# A nanobody against a helical face of a RidA family protein

The surface covered by this nanobody was a largely helical face of a RidA family protein from an unclassified Streptomyces. Alanines lay there beside a leucine, an isoleucine and a loop proline, forming a nonpolar patch with acidic and basic side chains nearby. Nothing was measured experimentally: all structures and binding effects were computational predictions.

Target sequence: MSDRITRINPRGLHETPGYHHITVVEAGRTAYLAGQCPLDEAGTVVGRGDHAAQAARVAANSLIALAAVGARPEDVVRSVIYVVSERTPVLSAVWKAFNASPLGPAFSTASTLLGVAQLGFTGQLVELDLTVALPA

Starting nanobody: QVQLQESGGGLVQAGGSLRLSCAVSGITVSKLYTYWYRQAPGKQRELVAIIAPEGRTAYADSAKGRFTISRDNTKNTVYLQMDNLKPEDTAVYYCNAFYDSKNYWGQGTQVTVSS

The two are predicted to dock like this:
Amino acid sequence: MSDRITRINPRGLHETPGYHHITVVEAGRTAYLAGQCPLDEAGTVVGRGDHAAQAARVAANSLIALAAVGARPEDVVRSVIYVVSERTPVLSAVWKAFNASPLGPAFSTASTLLGVAQLGFTGQLVELDLTVALPA
Amino acid sequence: QVQLQESGGGLVQAGGSLRLSCAVSGITVSKLYTYWYRQAPGKQRELVAIIAPEGRTAYADSAKGRFTISRDNTKNTVYLQMDNLKPEDTAVYYCNAFYDSKNYWGQGTQVTVSS
Repeated sequence: MSDRITRINPRGLHETPGYHHITVVEAGRTAYLAGQCPLDEAGTVVGRGDHAAQAARVAANSLIALAAVGARPEDVVRSVIYVVSERTPVLSAVWKAFNASPLGPAFSTASTLLGVAQLGFTGQLVELDLTVALPA
Repeated sequence: QVQLQESGGGLVQAGGSLRLSCAVSGITVSKLYTYWYRQAPGKQRELVAIIAPEGRTAYADSAKGRFTISRDNTKNTVYLQMDNLKPEDTAVYYCNAFYDSKNYWGQGTQVTVSS
């Protein structure tokens, strides 16, 4: 756990389902991950029509990206989850899947969950945008 | 019921090798994202290696070039081959699987590398 990162839930804001309202990061190196997509190494969408399968692939791809820069899920300071759906139960299921995965600690930080009409790859239902405070 | 059982840990001299096994029951290993993690005393758990259902692998920087994750579908077992071991590799090693939005952990196996 980096001493660079402070997570705060101030009084007067709602209780969250696991994220923090505020994440404060001291000066240091920051990595901005490209949006992680449910693609295999060949660039093919895995788990078409299946939000849970796509969340699992996105979580695995994100863990690979984090490992490449020497970071852990706990070093994530901002997460944005994009889900192709108009239905809040589908969004909640994707949130739950990410929190249950090995990437779960990445969602204790400042987090946003959005339903969207479309993502960039045909058949893509899930995308994850992570910002990381790199360890010293 | 999905269950994971690690084995193969032990005491080894620096420069030596060990192979860890993660025996899986209740599901076919080729359906799983399987991970090796380790946790040294007083430190947080860290990722070591990943094997995807299609067999693609990836490694944390600390493991690259020294560790190999693999899978034997006929034995329903995932392996971590650890070569050129260093004292800083001393940790409890955990097998983890993620499938159908559920997370499964083994009990861990101790690896101790003496200098």

Residues are numbered sequentially along each chain, without an antibody numbering scheme. Each variant was made from the best design so far, called the incumbent, and compared with it.

## 1. A58->R

Binder A58, in CDR2, lay against target I64. For the A58->R variant, predicted affinity held about steady, and the starting design remained the incumbent. The arginine kept that contact, formed a salt bridge with target E41 and hydrogen-bonded to target N61, while binder N103 met target P102. The cost of desolvating and ordering a long charged side chain may have offset these additions.

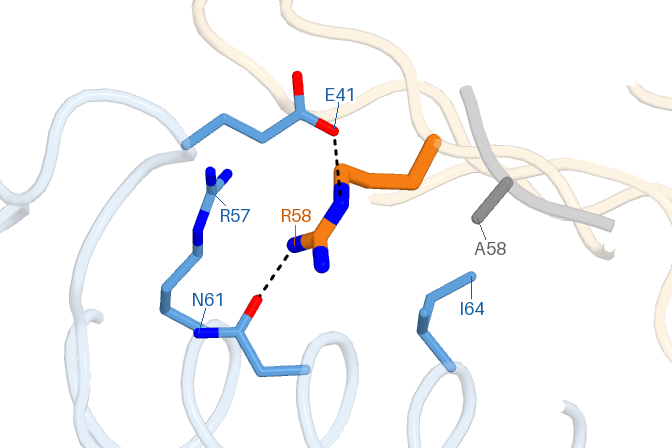
A58->R beside target E41, R57, N61 and I64, with the old side chain gray, the new one orange and target residues blue. In every panel, a dashed line is a polar contact in that particular model; the text follows the consensus of the predictions, so the two can differ.

## 2. R56->I

Binder R56, also in CDR2, rested on target D40 and E41. Taken alone, R56->I was predicted to bind about as tightly as the incumbent and was not kept. Isoleucine touched only target E41, suggesting that a positive charge was dispensable here despite the acidic neighbors.

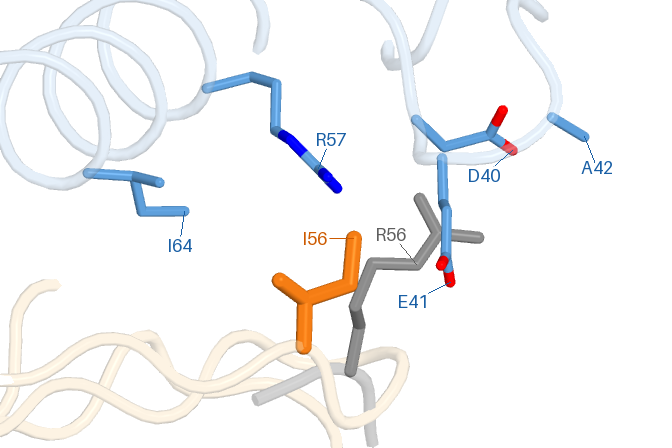
R56->I with target D40, E41, R57 and I64.

## 3. F98->G

In CDR3, binder F98 contacted target A56, A100, S101 and P102. In the modelled complex, F98->G was a strongly affinity-reducing mutation and was discarded. The nanobody could no longer be placed reliably. Removing the ring probably emptied a nonpolar site, and glycine may also have loosened the loop.

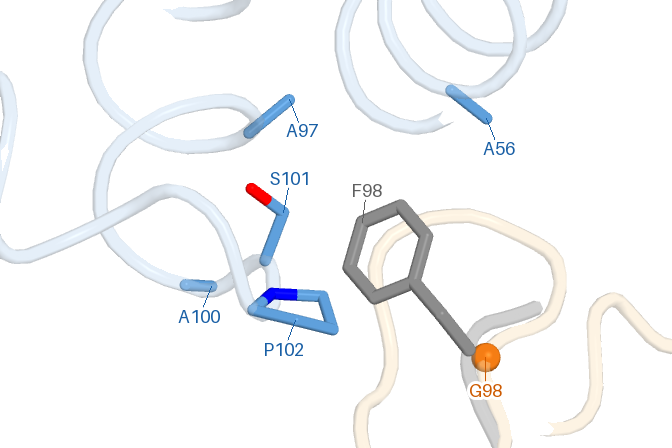
F98->G laid onto the earlier pose, near target A56, A100, S101 and P102.

## 4. Y33->F

Binder Y33, in CDR1, covered target A56, R57 and A60 and hydrogen-bonded to that arginine. The predicted outcome of Y33->F was no real change in binding, so tyrosine stayed. Phenylalanine retained target R57 and A60 without the hydrogen bond, implying that the hydroxyl contributed little.

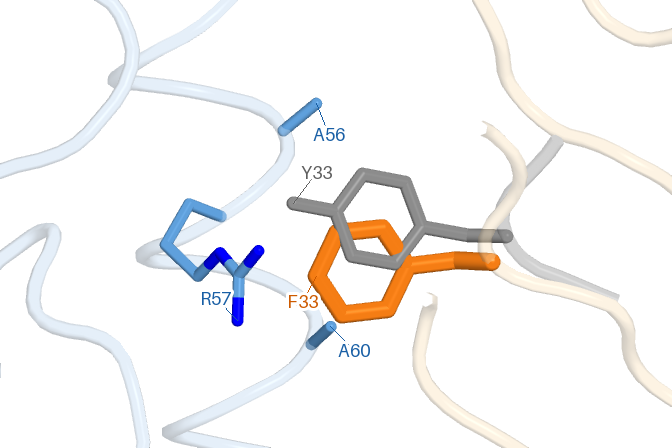
Y33->F with target A56, R57 and A60.

## 5. R56->Y + F98->Y

Binder R56 adjoined target D40 and E41, while binder F98 sat against target A56, A100, S101 and P102. For R56->Y + F98->Y, computed binding was higher, and this variant became the incumbent.

Binder Y56 touched target E41, R57 and I64. Binder Y98 preserved the old ring's contacts and added a hydrogen bond to the backbone of target A97. Either the new packing or the new bond could have helped, but neither mutation was tested alone.

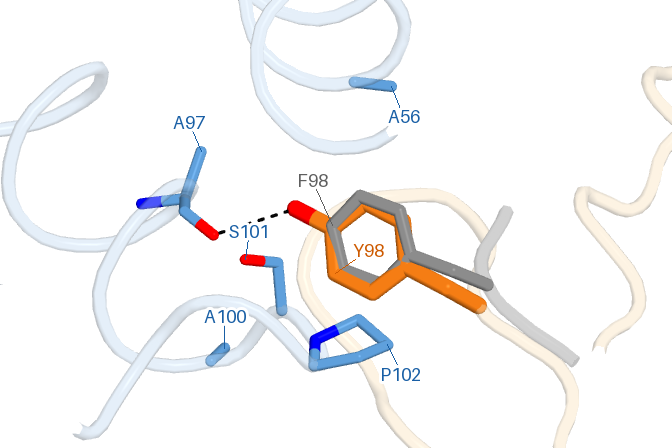
F98->Y with target A56, A97, A100, S101 and P102.

## 6. Y35->K + N96->L

Binder Y35, in CDR1, leaned on target L63 and P102, and binder N96, in CDR3, only grazed that proline. With Y35->K + N96->L in place, predicted affinity worsened sharply, and both were dropped. No dependable binding arrangement emerged. Putting a charge against nonpolar residues was a plausible cause, although the effects of the two mutations could not be separated.

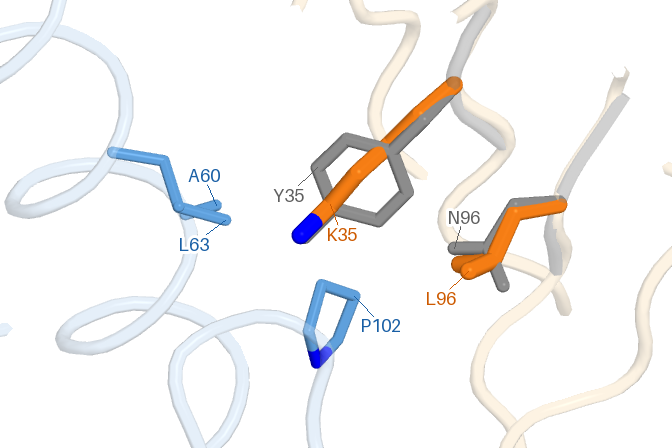
Y35->K + N96->L laid onto the earlier pose, near target A60, L63 and P102.

## 7. Y33->N

In the incumbent, binder Y33 lay over target A56, R57 and A60. For the Y33->N variant, predicted affinity declined steeply, and tyrosine was retained. The model of the complex was too uncertain to assign contacts. A short polar amide presumably could not cover the alanines as a ring did.

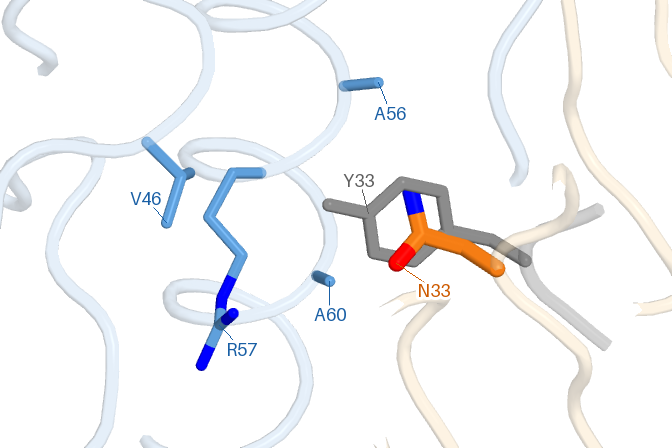
Y33->N with target V46, A56, R57 and A60.

## 8. E54->D

Binder E54, in CDR2, formed a salt bridge with target R57. On its own, E54->D was expected to bind more tightly than the incumbent, and it was carried forward. Aspartate kept the bridge, and binder I50 gained contact with target A60. The shorter side chain may have allowed a closer fit, outweighing its approach to the like charge of target D40.

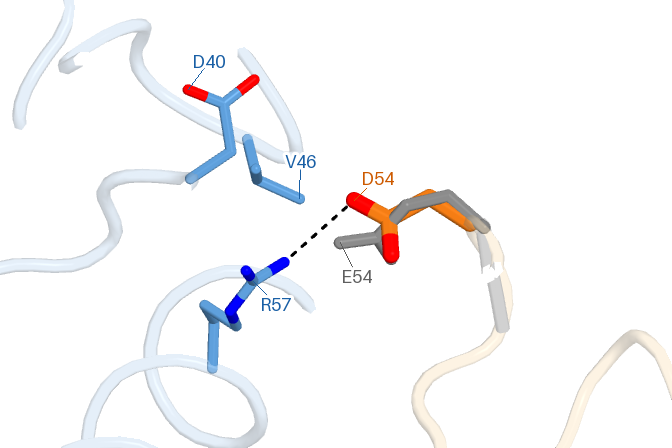
E54->D with target D40, V46 and R57.

## 9. Y56->S

Binder Y56 now rested against target E41 and R57. Within the computed complex, Y56->S was an affinity-reducing mutation and was set aside. Serine still touched target E41 and hydrogen-bonded to target R57, but that bond apparently did not replace the packing of a larger side chain.

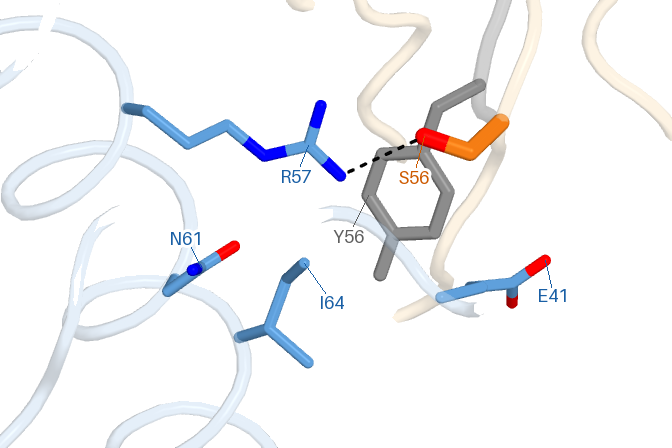
Y56->S with target E41, R57, N61 and I64.

## 10. Y33->R

The ring of binder Y33 spanned target A56, R57 and A60. The predicted outcome of Y33->R was a large loss of binding, and the incumbent stood. No trustworthy pose was found. Arginine offered bulk, but its charge probably suited neither the alanines nor target R57.

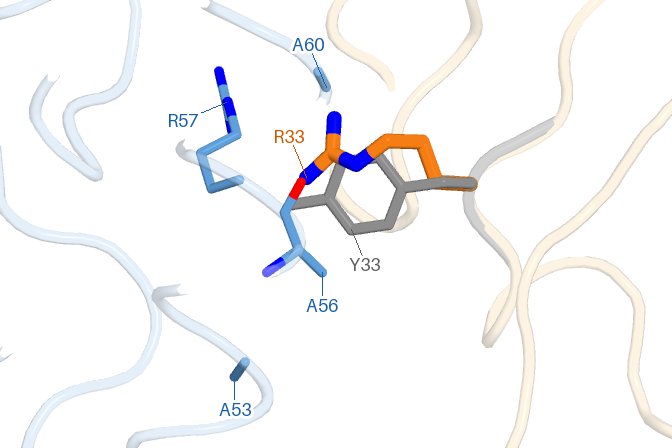
Y33->R laid onto the earlier pose, near target A53, A56, R57 and A60.

## 11. N103->S

Binder N103, in CDR3, hydrogen-bonded to the backbone of target A100. For N103->S, modelled binding was higher, and the mutation joined the incumbent. Serine bonded to the same backbone, so the contacts did not explain the gain.

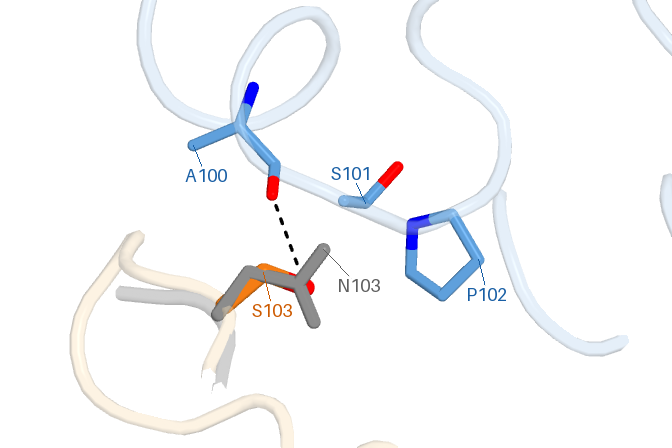
N103->S with target A100, S101 and P102.

## 12. Y56->N

Binder Y56 contacted target E41 and R57. After Y56->N, predicted affinity worsened, and the variant was dropped. Asparagine merely brushed target D40, E41 and R57. As with serine, a small polar side chain seemed unable to fill the space.

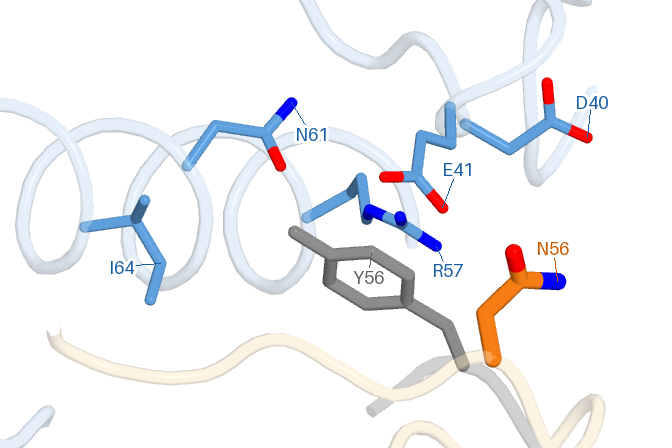
Y56->N with target D40, E41, R57, N61 and I64.

## 13. Y98->H

Binder Y98 lay against target A56, A100, S101 and P102 and bonded to the backbone of target A97. For the Y98->H variant, computed affinity declined greatly, so tyrosine stayed.

Histidine kept the hydrogen bond but lost target P102, and binder S101 shifted its contact from target A97 to K96. The smaller, more polar ring probably packed less well, a loss for which the bond did not compensate.

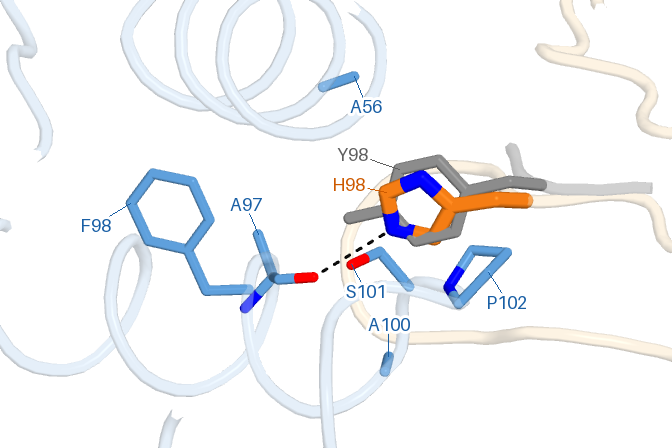
Y98->H with target A56, A97, A100, S101 and P102.

## 14. S101->Q

The binder's own S101, in CDR3, touched target A97. Taken alone, S101->Q was predicted to bind about as tightly as the incumbent and was not adopted. Glutamine reached target K96 as well as A97, but the added contact appeared to be worth little.

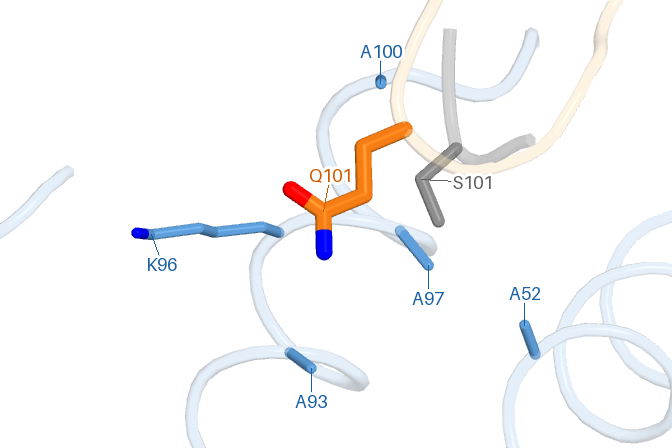
Binder S101->Q with target A93, K96, A97 and A100.

## 15. I50->F

Binder I50, in CDR2, sat against target A60 and I64. For the modelled complex, I50->F was an affinity-reducing mutation, and isoleucine was kept. Phenylalanine touched the same residues, leaving no explanation in the contacts alone. Its larger, rigid ring may have fitted the space less well.

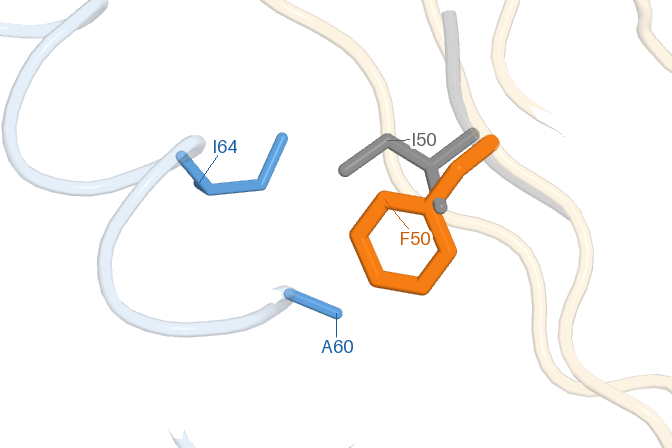
I50->F with target A60 and I64.

## 16. Y33->G

Binder Y33 still covered target A56, R57 and A60. The computed outcome of Y33->G was a severe loss of binding, and the incumbent was unchanged. The nanobody's placement became uncertain, probably because glycine left nothing to pack against this part of the helix.

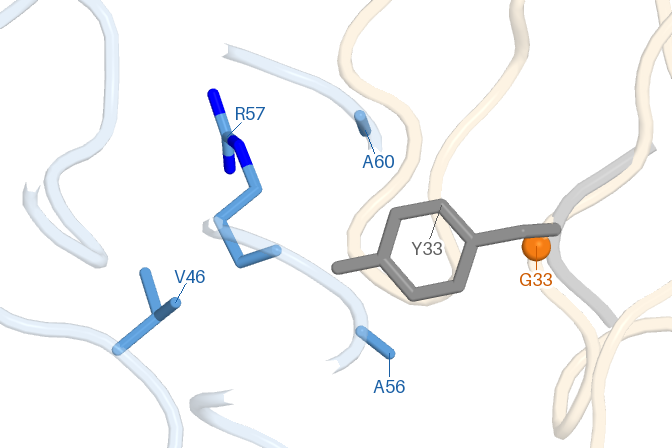
Y33->G with target V46, A56, R57 and A60.

## 17. Y56->W

Binder Y56 lay alongside target E41 and R57. For Y56->W, predicted binding was higher, and the variant replaced the incumbent. Tryptophan kept those partners and extended to target A60. Its broad ring plausibly covered more of the helix, consistent with the losses seen for serine and asparagine.

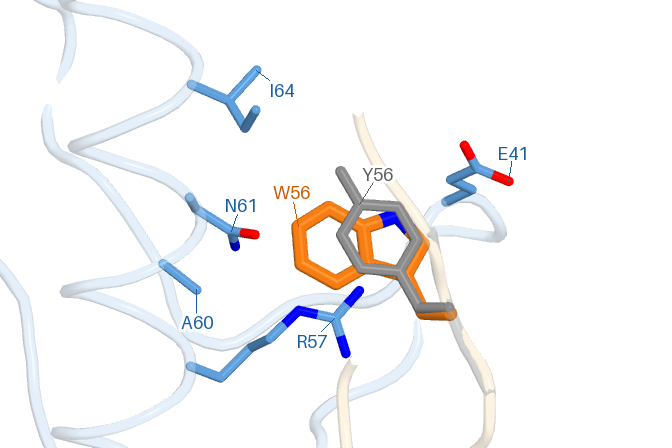
Y56->W with target E41, R57, A60, N61 and I64.

## The resulting design and the target's preferences

The best design overall carried E54->D + R56->W + F98->Y + N103->S. It was predicted to bind far better than the starting nanobody, and its interface was modelled with confidence.

Final sequence: QVQLQESGGGLVQAGGSLRLSCAVSGITVSKLYTYWYRQAPGKQRELVAIIAPDGWTAYADSAKGRFTISRDNTKNTVYLQMDNLKPEDTAVYYCNAYYDSKSYWGQGTQVTVSS

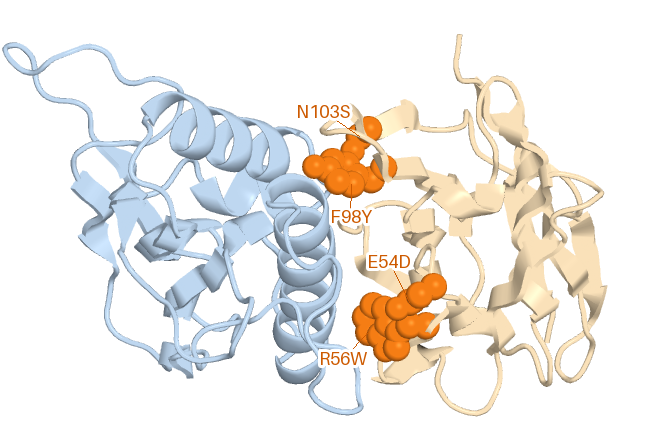
The final complex, with the target pale blue, the binder pale orange and the side chains that differ from the start as orange spheres.

The predictions favored aromatic rings over the target's alanine-rich helices. Binder position 33 accepted tyrosine or phenylalanine against target R57 and A60. Position 56 did best with tryptophan. Position 98 suited a six-membered ring near target A56 and A100, and tyrosine there added a backbone hydrogen bond whose separate value was untested.

Around these rings, the predictions preferred aspartate to glutamate at binder position 54, opposite target R57, serine to asparagine at 103, and isoleucine to phenylalanine at 50. Binder Y35 and framework residues Y37 and L47 completed the nonpolar cover around target L63, I64 and P102, though none was varied alone.

The mutations to avoid were those that replaced interface rings with small or strongly polar side chains, above all at binder positions 33 and 98. An extra salt bridge from position 58 or a longer reach from 101 brought no predicted gain. On this surface, the models generally favored well-fitted packing over additional polar contacts.